# Side-chain replacements in a minibinder against an XRE family transcriptional regulator

The target is an XRE family transcriptional regulator from an unclassified Bdellovibrio.

Target sequence: MSSEITTYSDYRDFLQFKYKAAKEKKASFSLQHCANHLKVSKTFVKLVFDKKRNFTFPTLPLVWTLFKLTPTEQMQLTFLFCYTNAENEILRSHFRAVLSELETGKITPPLYATETEVND

Starting binder sequence: PEEAVQLILEIIKEFGADPKVLGDIVDYYAQRAGLSDEEALEVVKEVAKRIPEGISEEDKKNIKKFLKAYEKAVRKRKARENQ

Structure prediction before any mutation:
Amino acid sequence: MSSEITTYSDYRDFLQFKYKAAKEKKASFSLQHCANHLKVSKTFVKLVFDKKRNFTFPTLPLVWTLFKLTPTEQMQLTFLFCYTNAENEILRSHFRAVLSELETGKITPPLYATETEVND
Amino acid sequence: PEEAVQLILEIIKEFGADPKVLGDIVDYYAQRAGLSDEEALEVVKEVAKRIPEGISEEDKKNIKKFLKAYEKAVRKRKARENQ
Repeated sequence: MSSEITTYSDYRDFLQFKYKAAKEKKASFSLQHCANHLKVSKTFVKLVFDKKRNFTFPTLPLVWTLFKLTPTEQMQLTFLFCYTNAENEILRSHFRAVLSELETGKITPPLYATETEVND
Repeated sequence: PEEAVQLILEIIKEFGADPKVLGDIVDYYAQRAGLSDEEALEVVKEVAKRIPEGISEEDKKNIKKFLKAYEKAVRKRKARENQ
């Protein structure tokens, strides 16, 4: 299985796709709903989706729960965010390579995500 | 492992330090390098030791929180495996 996240060049395009899909399944899934969950203004959410603003690292875990991302998808989004916002070409090339590796789906469940949450 | 430490520090310098996001980052590099849980913890300890001076006090606090949480996670998995 190939992850759709790793094919993007901008994490905000991926977020727009997820928003549209979620709204199709549940009409109450709105920009206001996203804003409430992400603890930002509705205007800010729209600006991020329009690629005029960026979220920050502290917001990413809230994005994970908003769209119910799996641990693999969470890691993919994190590195897509890094790729999108990398300031220099050396880091950008590195993050593109990371995303290519993650596309193979060979990363096992992470220690931190598995052991820092209450499970089973 | 030294390459992982350097890359993690560059990410922290560029984007800041959230404990949950750092967890994903460390887990990726540890798995890519084939590190044991104990070796990965040493990477985290070295990152915490080499905190860049240019980052905020909040980010420094978050890195220390992350180290403590990572250490706890390693101990928790080890305890489960011994059962």

All structures and binding outcomes here are computed predictions, and experiments might show something different.

## The target's C-terminal segment and the adjoining surface

In trial 1, making P1M/D37F in the binder raises predicted binding. Neither proline nor methionine at position 1 holds a steady contact with the target. In binder helix 3, D37 only grazes target L111, whereas F37 rests against it, although binder R32 loses its salt bridge to target E101. A nonpolar ring plausibly suits leucine better than a carboxylate does, but the two replacements are not tested separately. Both are carried forward into the parent, the best design so far.

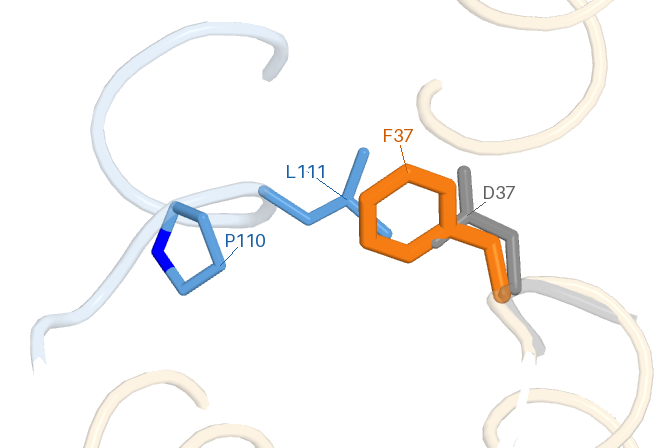
D37F is shown beside target P110 and L111, with the old side chain gray, the new one orange and target residues blue. Here and below, any dashes link polar atoms that lie close in one sampled model; the discussion ignores those that don't recur across predictions.

The D27W/F66V variant of trial 2 is predicted to engage the target about as strongly as the parent. In binder helix 2, W27 stays against target P110 and exchanges a hydrogen bond to the Y112 backbone for one to the T108 backbone. In helix 4, the smaller V66 loses contact with target Y112. Gains and losses may offset each other, and the parent is retained.

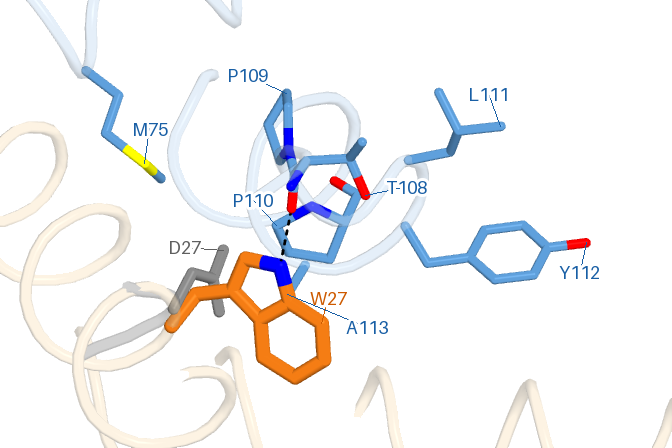
D27W is shown with target M75 and the stretch from T108 to A113.

In trial 3, D24V is computed to enhance affinity. Both aspartate and valine at this helix 2 position lie against target W64 and M75, and binder I25 now gains contact with target F79. The likely benefit is chemical: valine can cover these nonpolar side chains without the cost of stripping water from a charged group. D24V joins P1M/D37F in the parent.

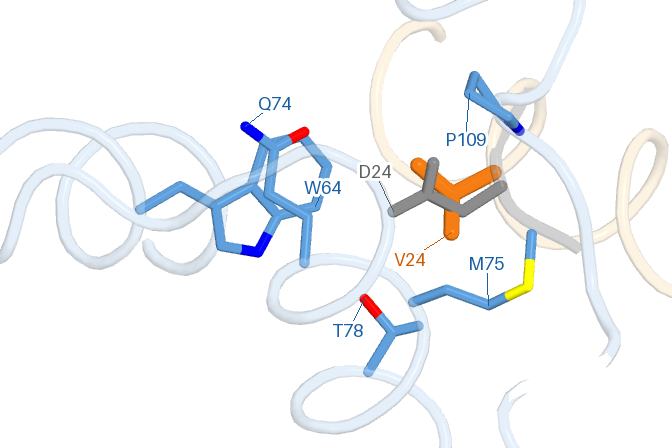
D24V is shown among target W64, Q74, M75 and T78.

When R32K is made in trial 4, predicted binding stays about level. R32, in binder helix 2, only brushes target H94 and E101, while K32 forms a salt bridge with E101. Such an ion pair may repay little more than the cost of desolvating its charges. The replacement is not kept.

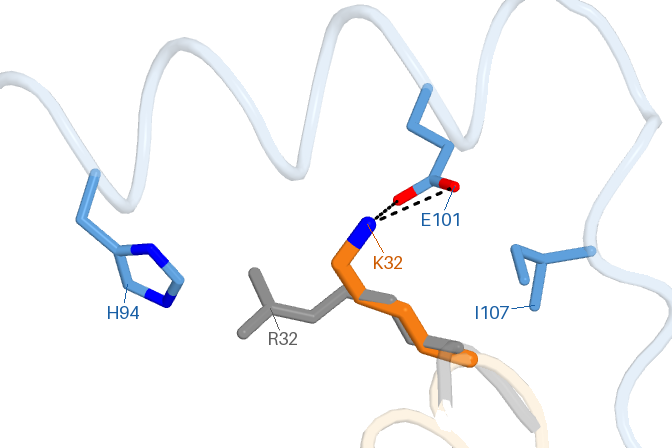
R32K is shown near target H94, E101 and I107.

The Y29R/A73V variant of trial 5 is predicted to bind far less strongly than the parent. Binder Y29, in helix 2, lies against target F79 and H94 and hydrogen-bonds to the histidine, whereas R29 keeps only a glancing contact with H94. In helix 4, V73 makes fuller contact than alanine, reaching target L111, Y112 and E115. Exchanging an aromatic ring for a charge beside F79 seems the likelier cause, although the pairing leaves this unproven.

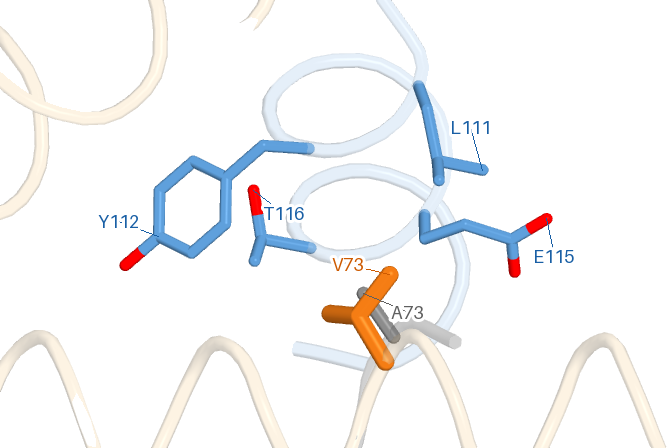
A73V is shown with target L111, Y112, E115 and T116.

In trial 6, Q31R/A73I is modelled as roughly affinity-neutral. Binder R31, in helix 2, remains against target I107 but lacks the glutamine's hydrogen bonds to T108, while binder I73 settles against target L111 and Y112. New nonpolar contact may balance the lost bonds. That position 73 accepts a larger branched residue here also adds to the suspicion on Y29R.

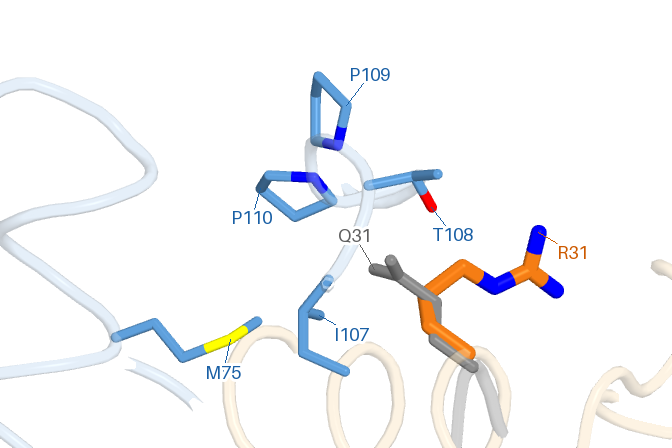
Q31R is shown beside target I107, T108, P109 and P110.

Making F37I in trial 7 leaves predicted binding essentially unchanged. The contact made by binder position 37 shifts from target L111 to Y112. An aliphatic side chain apparently serves as well as an aromatic one beside this pair, and the parent keeps F37.

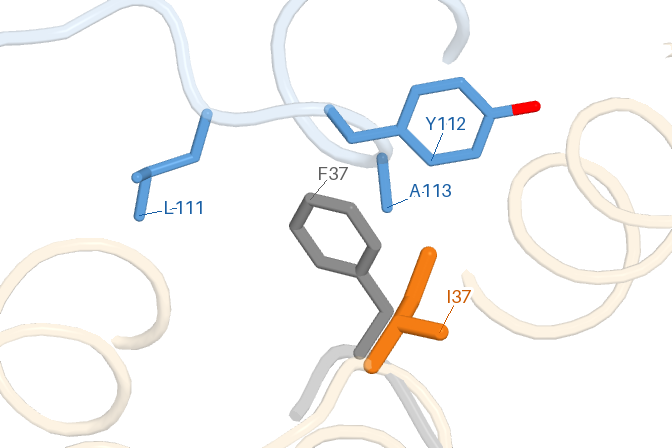
F37I is shown with target L111, Y112 and A113.

## The hydrophobic face and its margins

The D18Y/I25F variant of trial 8 is expected to bind about as strongly as the parent. In the loop before binder helix 2, Y18 keeps the aspartate's contacts with target F57 and P58 and adds P61. Within the helix, F25 adds target C82 to F57, T78 and F79. Binder V21, however, loses target L60, so the larger residues may redistribute packing without improving it.

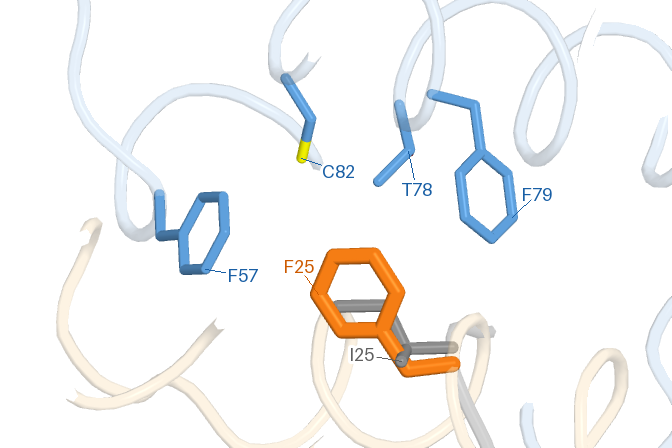
I25F is shown among target F57, T78, F79 and C82.

In trial 9, P19I/K20L has little effect on computed affinity. At the start of binder helix 2, I19 loses the proline's marginal contact with target Y112. L20 retains the lysine's contacts with target P61 and W64 but not V118. Lysine probably meets those rings through its hydrocarbon stem, a role leucine can also fill.

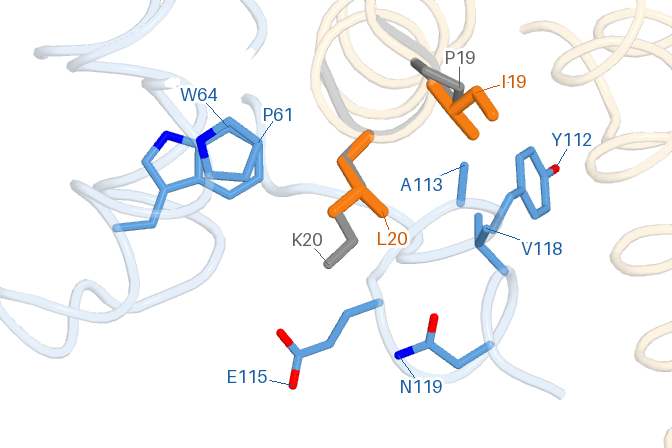
P19I/K20L is shown with target P61, W64, Y112 and V118.

With F66Y in trial 10, predicted binding holds steady. The ring in binder helix 4 changes partners from target Y112 to V118. Binder F37 picks up contact with Y112, while binder D27 loses its hydrogen bond to that residue's backbone. This edge of the interface seems to allow alternative arrangements of similar value.

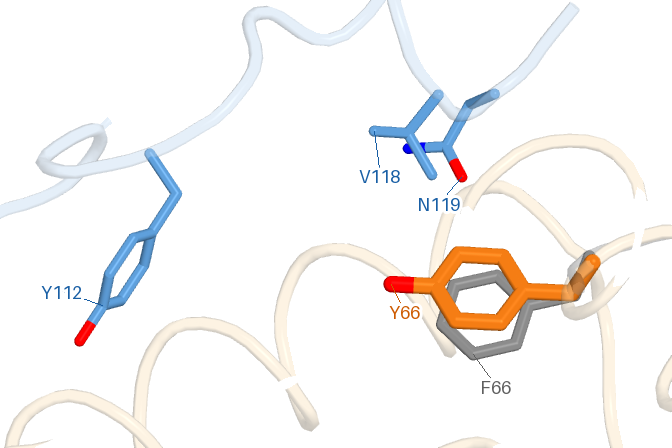
F66Y is shown near target Y112, V118 and N119.

The F15W variant of trial 11 is predicted to engage the target about as well as the parent. In binder helix 1, F15 already sits among target F57, F81, C82, N85 and F95. Tryptophan preserves these contacts and extends to A86, suggesting that this aromatic patch has room for a larger ring but is adequately covered by phenylalanine.

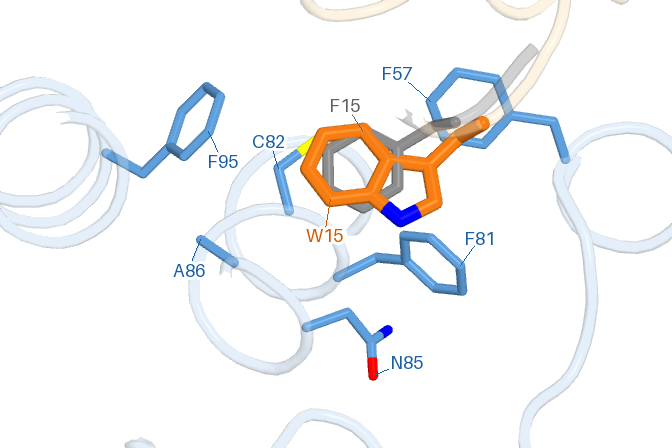
F15W is shown among target F57, F81, C82, N85, A86 and F95.

In trial 12, Y28L is approximately neutral for modelled affinity. Leucine, in binder helix 2, keeps the tyrosine's contacts with target M75, F79, V98 and L102, but gives up I107 and the hydrogen bond to E101. Binder R32 forms a salt bridge to E101 instead. The nonpolar contacts may be what matters most at position 28, or the new ion pair may compensate. The parent remains P1M/D24V/D37F.

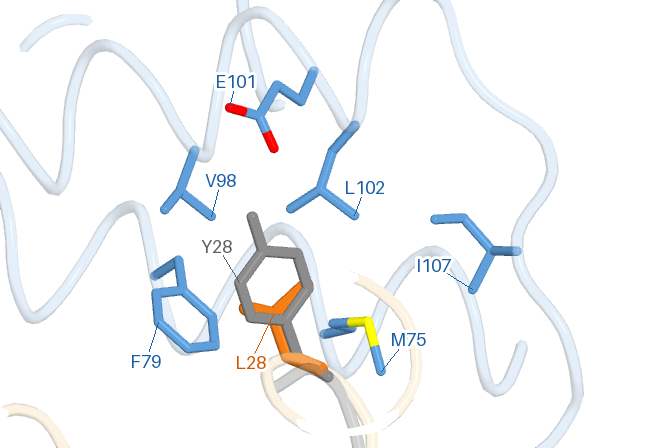
Y28L is shown with target M75, F79, V98, E101, L102 and I107.

Introducing Y29M/R32Y in trial 13 lowers predicted binding. Binder M29 has no stable target contact, so the tyrosine's interactions with target F79 and H94 disappear, while binder Y32 gains contact with target E101, L102 and I107. Neither replacement is isolated, but together with trial 5 the result suggests that Y29 supplies a shape and a hydrogen bond that flexible side chains, charged or nonpolar, do not reproduce.

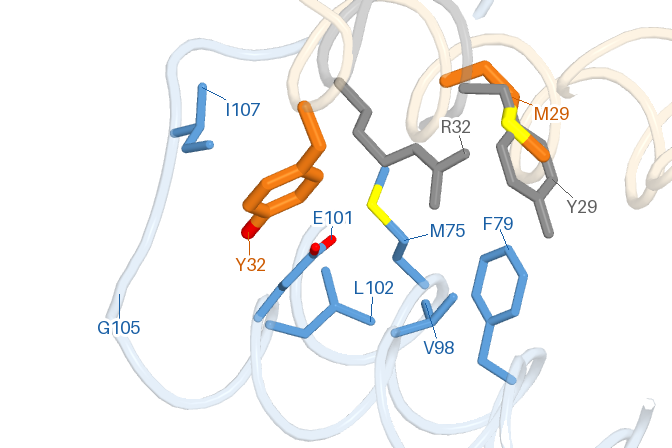
Y29M/R32Y is shown with target F79, E101, L102 and I107.

## The contacts of binder helices 4 and 1

The F66T variant of trial 14 is predicted to bind less strongly than the parent. Threonine does not reach target Y112, binder A69 also loses that residue, and binder D27 loses its hydrogen bond to the target L111 backbone. Losing the direct Y112 contact cannot be the whole explanation, since the variants carrying V66 and Y66 lose it without a predicted penalty. A small polar residue may support the surrounding packing less well.

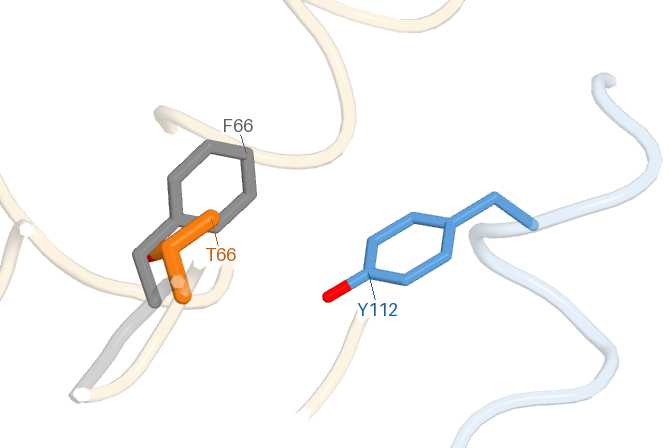
F66T is shown beside target Y112.

In trial 15, Y70R/A73M is computed to be about affinity-neutral. Binder Y70 rests on target L111 and Y112, whereas R70 only skims Y112, and binder D27 loses its hydrogen bonds to the target backbone. Binder M73 and F37 both gain contact with Y112, which may make up the difference.

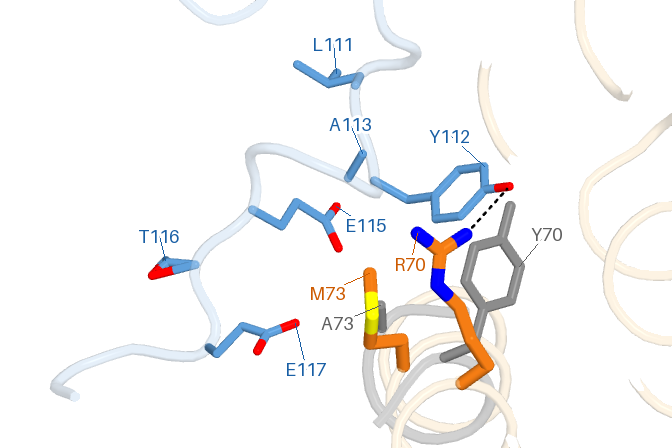
Y70R/A73M is shown with target L111, Y112, E115 and T116.

When R80K is made in trial 16, predicted binding scarcely moves. Binder R80, in helix 4, forms a salt bridge with target E115, while K80 finds no lasting partner. Elsewhere, binder E14 and K65 gain contact with target L91 and D120, respectively. The peripheral ion pair appears dispensable.

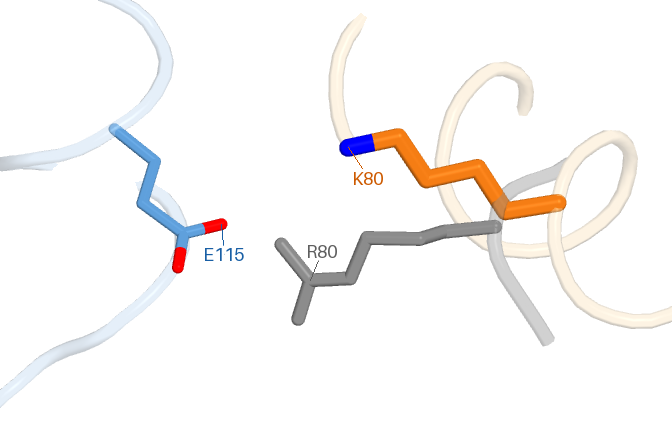
R80K is shown near target E115.

The V24W/Y70V variant of trial 17 is expected to engage the target less strongly than the parent. Binder W24 keeps target W64 and M75, extends to P71, P110 and A113, and hydrogen-bonds to Q74. Binder V70 loses target L111 and Y112, and binder F66 and A69 also part from Y112. The bulky indole may displace the target's C-terminal segment, or valine may leave it unsupported, and the trial cannot distinguish these possibilities.

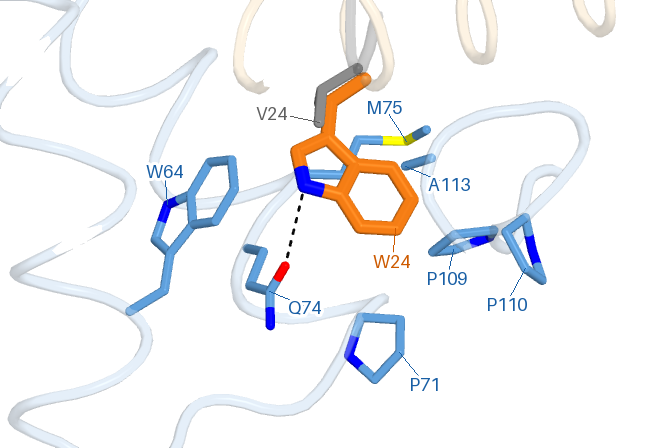
V24W is shown among target W64, P71, Q74, M75, P110 and A113.

In trial 18, L7Y/I11H causes a large fall in predicted affinity. In binder helix 1, Y7 contacts target H94 as leucine does, while H11 keeps target F95 but exchanges F57 for F79. Binder F15, D18 and V21 lose target N85, F57 and L60, respectively. Burying a polar imidazole among phenylalanines is a plausible cause, though the added bulk at position 7 may also contribute.

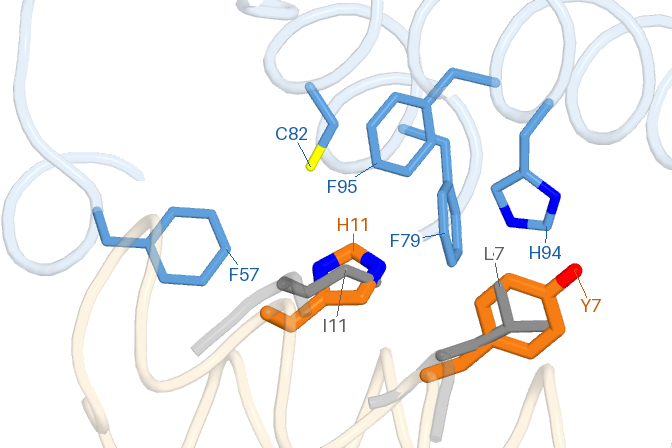
L7Y/I11H is shown with target F57, F79, H94 and F95.

## The interface as a whole

The best design overall is P1M/D24V/D37F, the parent established in trial 3. It is predicted to bind far better than the starting design, and its interface is modelled with confidence.

Final binder sequence: MEEAVQLILEIIKEFGADPKVLGVIVDYYAQRAGLSFEEALEVVKEVAKRIPEGISEEDKKNIKKFLKAYEKAVRKRKARENQ

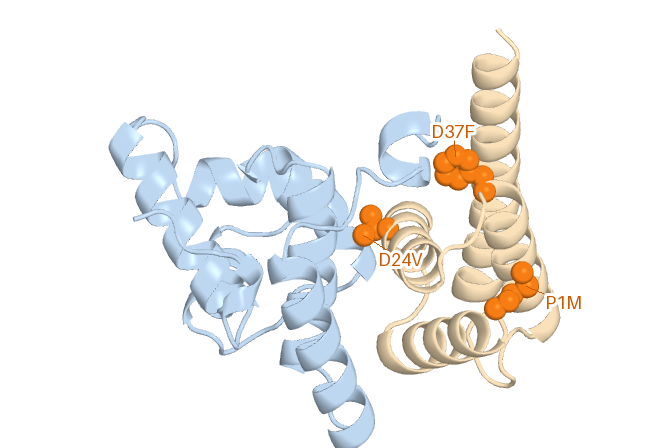
The whole final complex is shown with the target pale blue, the binder pale orange and the side chains that differ from the start as orange spheres.

The predictions favor a binder that covers the target's hydrophobic face with nonpolar side chains from helices 1 and 2. Binder I11, F15, V21 and I25 surround target F57, and position 28, as tyrosine or leucine, covers target M75, F79, V98 and L102. The clearest single preference is for valine over aspartate at position 24, against target W64 and M75. Tyrosine appears preferred at position 29, where it meets target F79 and hydrogen-bonds to H94. Around target L111 and Y112, the models favor a hydrophobic residue at binder position 37 and accept phenylalanine or tyrosine at 66.

The predictions disfavor threonine at position 66 and, on the evidence of paired replacements, the removal of Y29, L7Y/I11H and V24W/Y70V. Larger rings at positions 15 and 25 bring no evident gain, and salt bridges to target E101 or E115 seem to matter little. Matching side-chain polarity to the target surface while preserving the neighboring packing appears to count for more than adding contacts.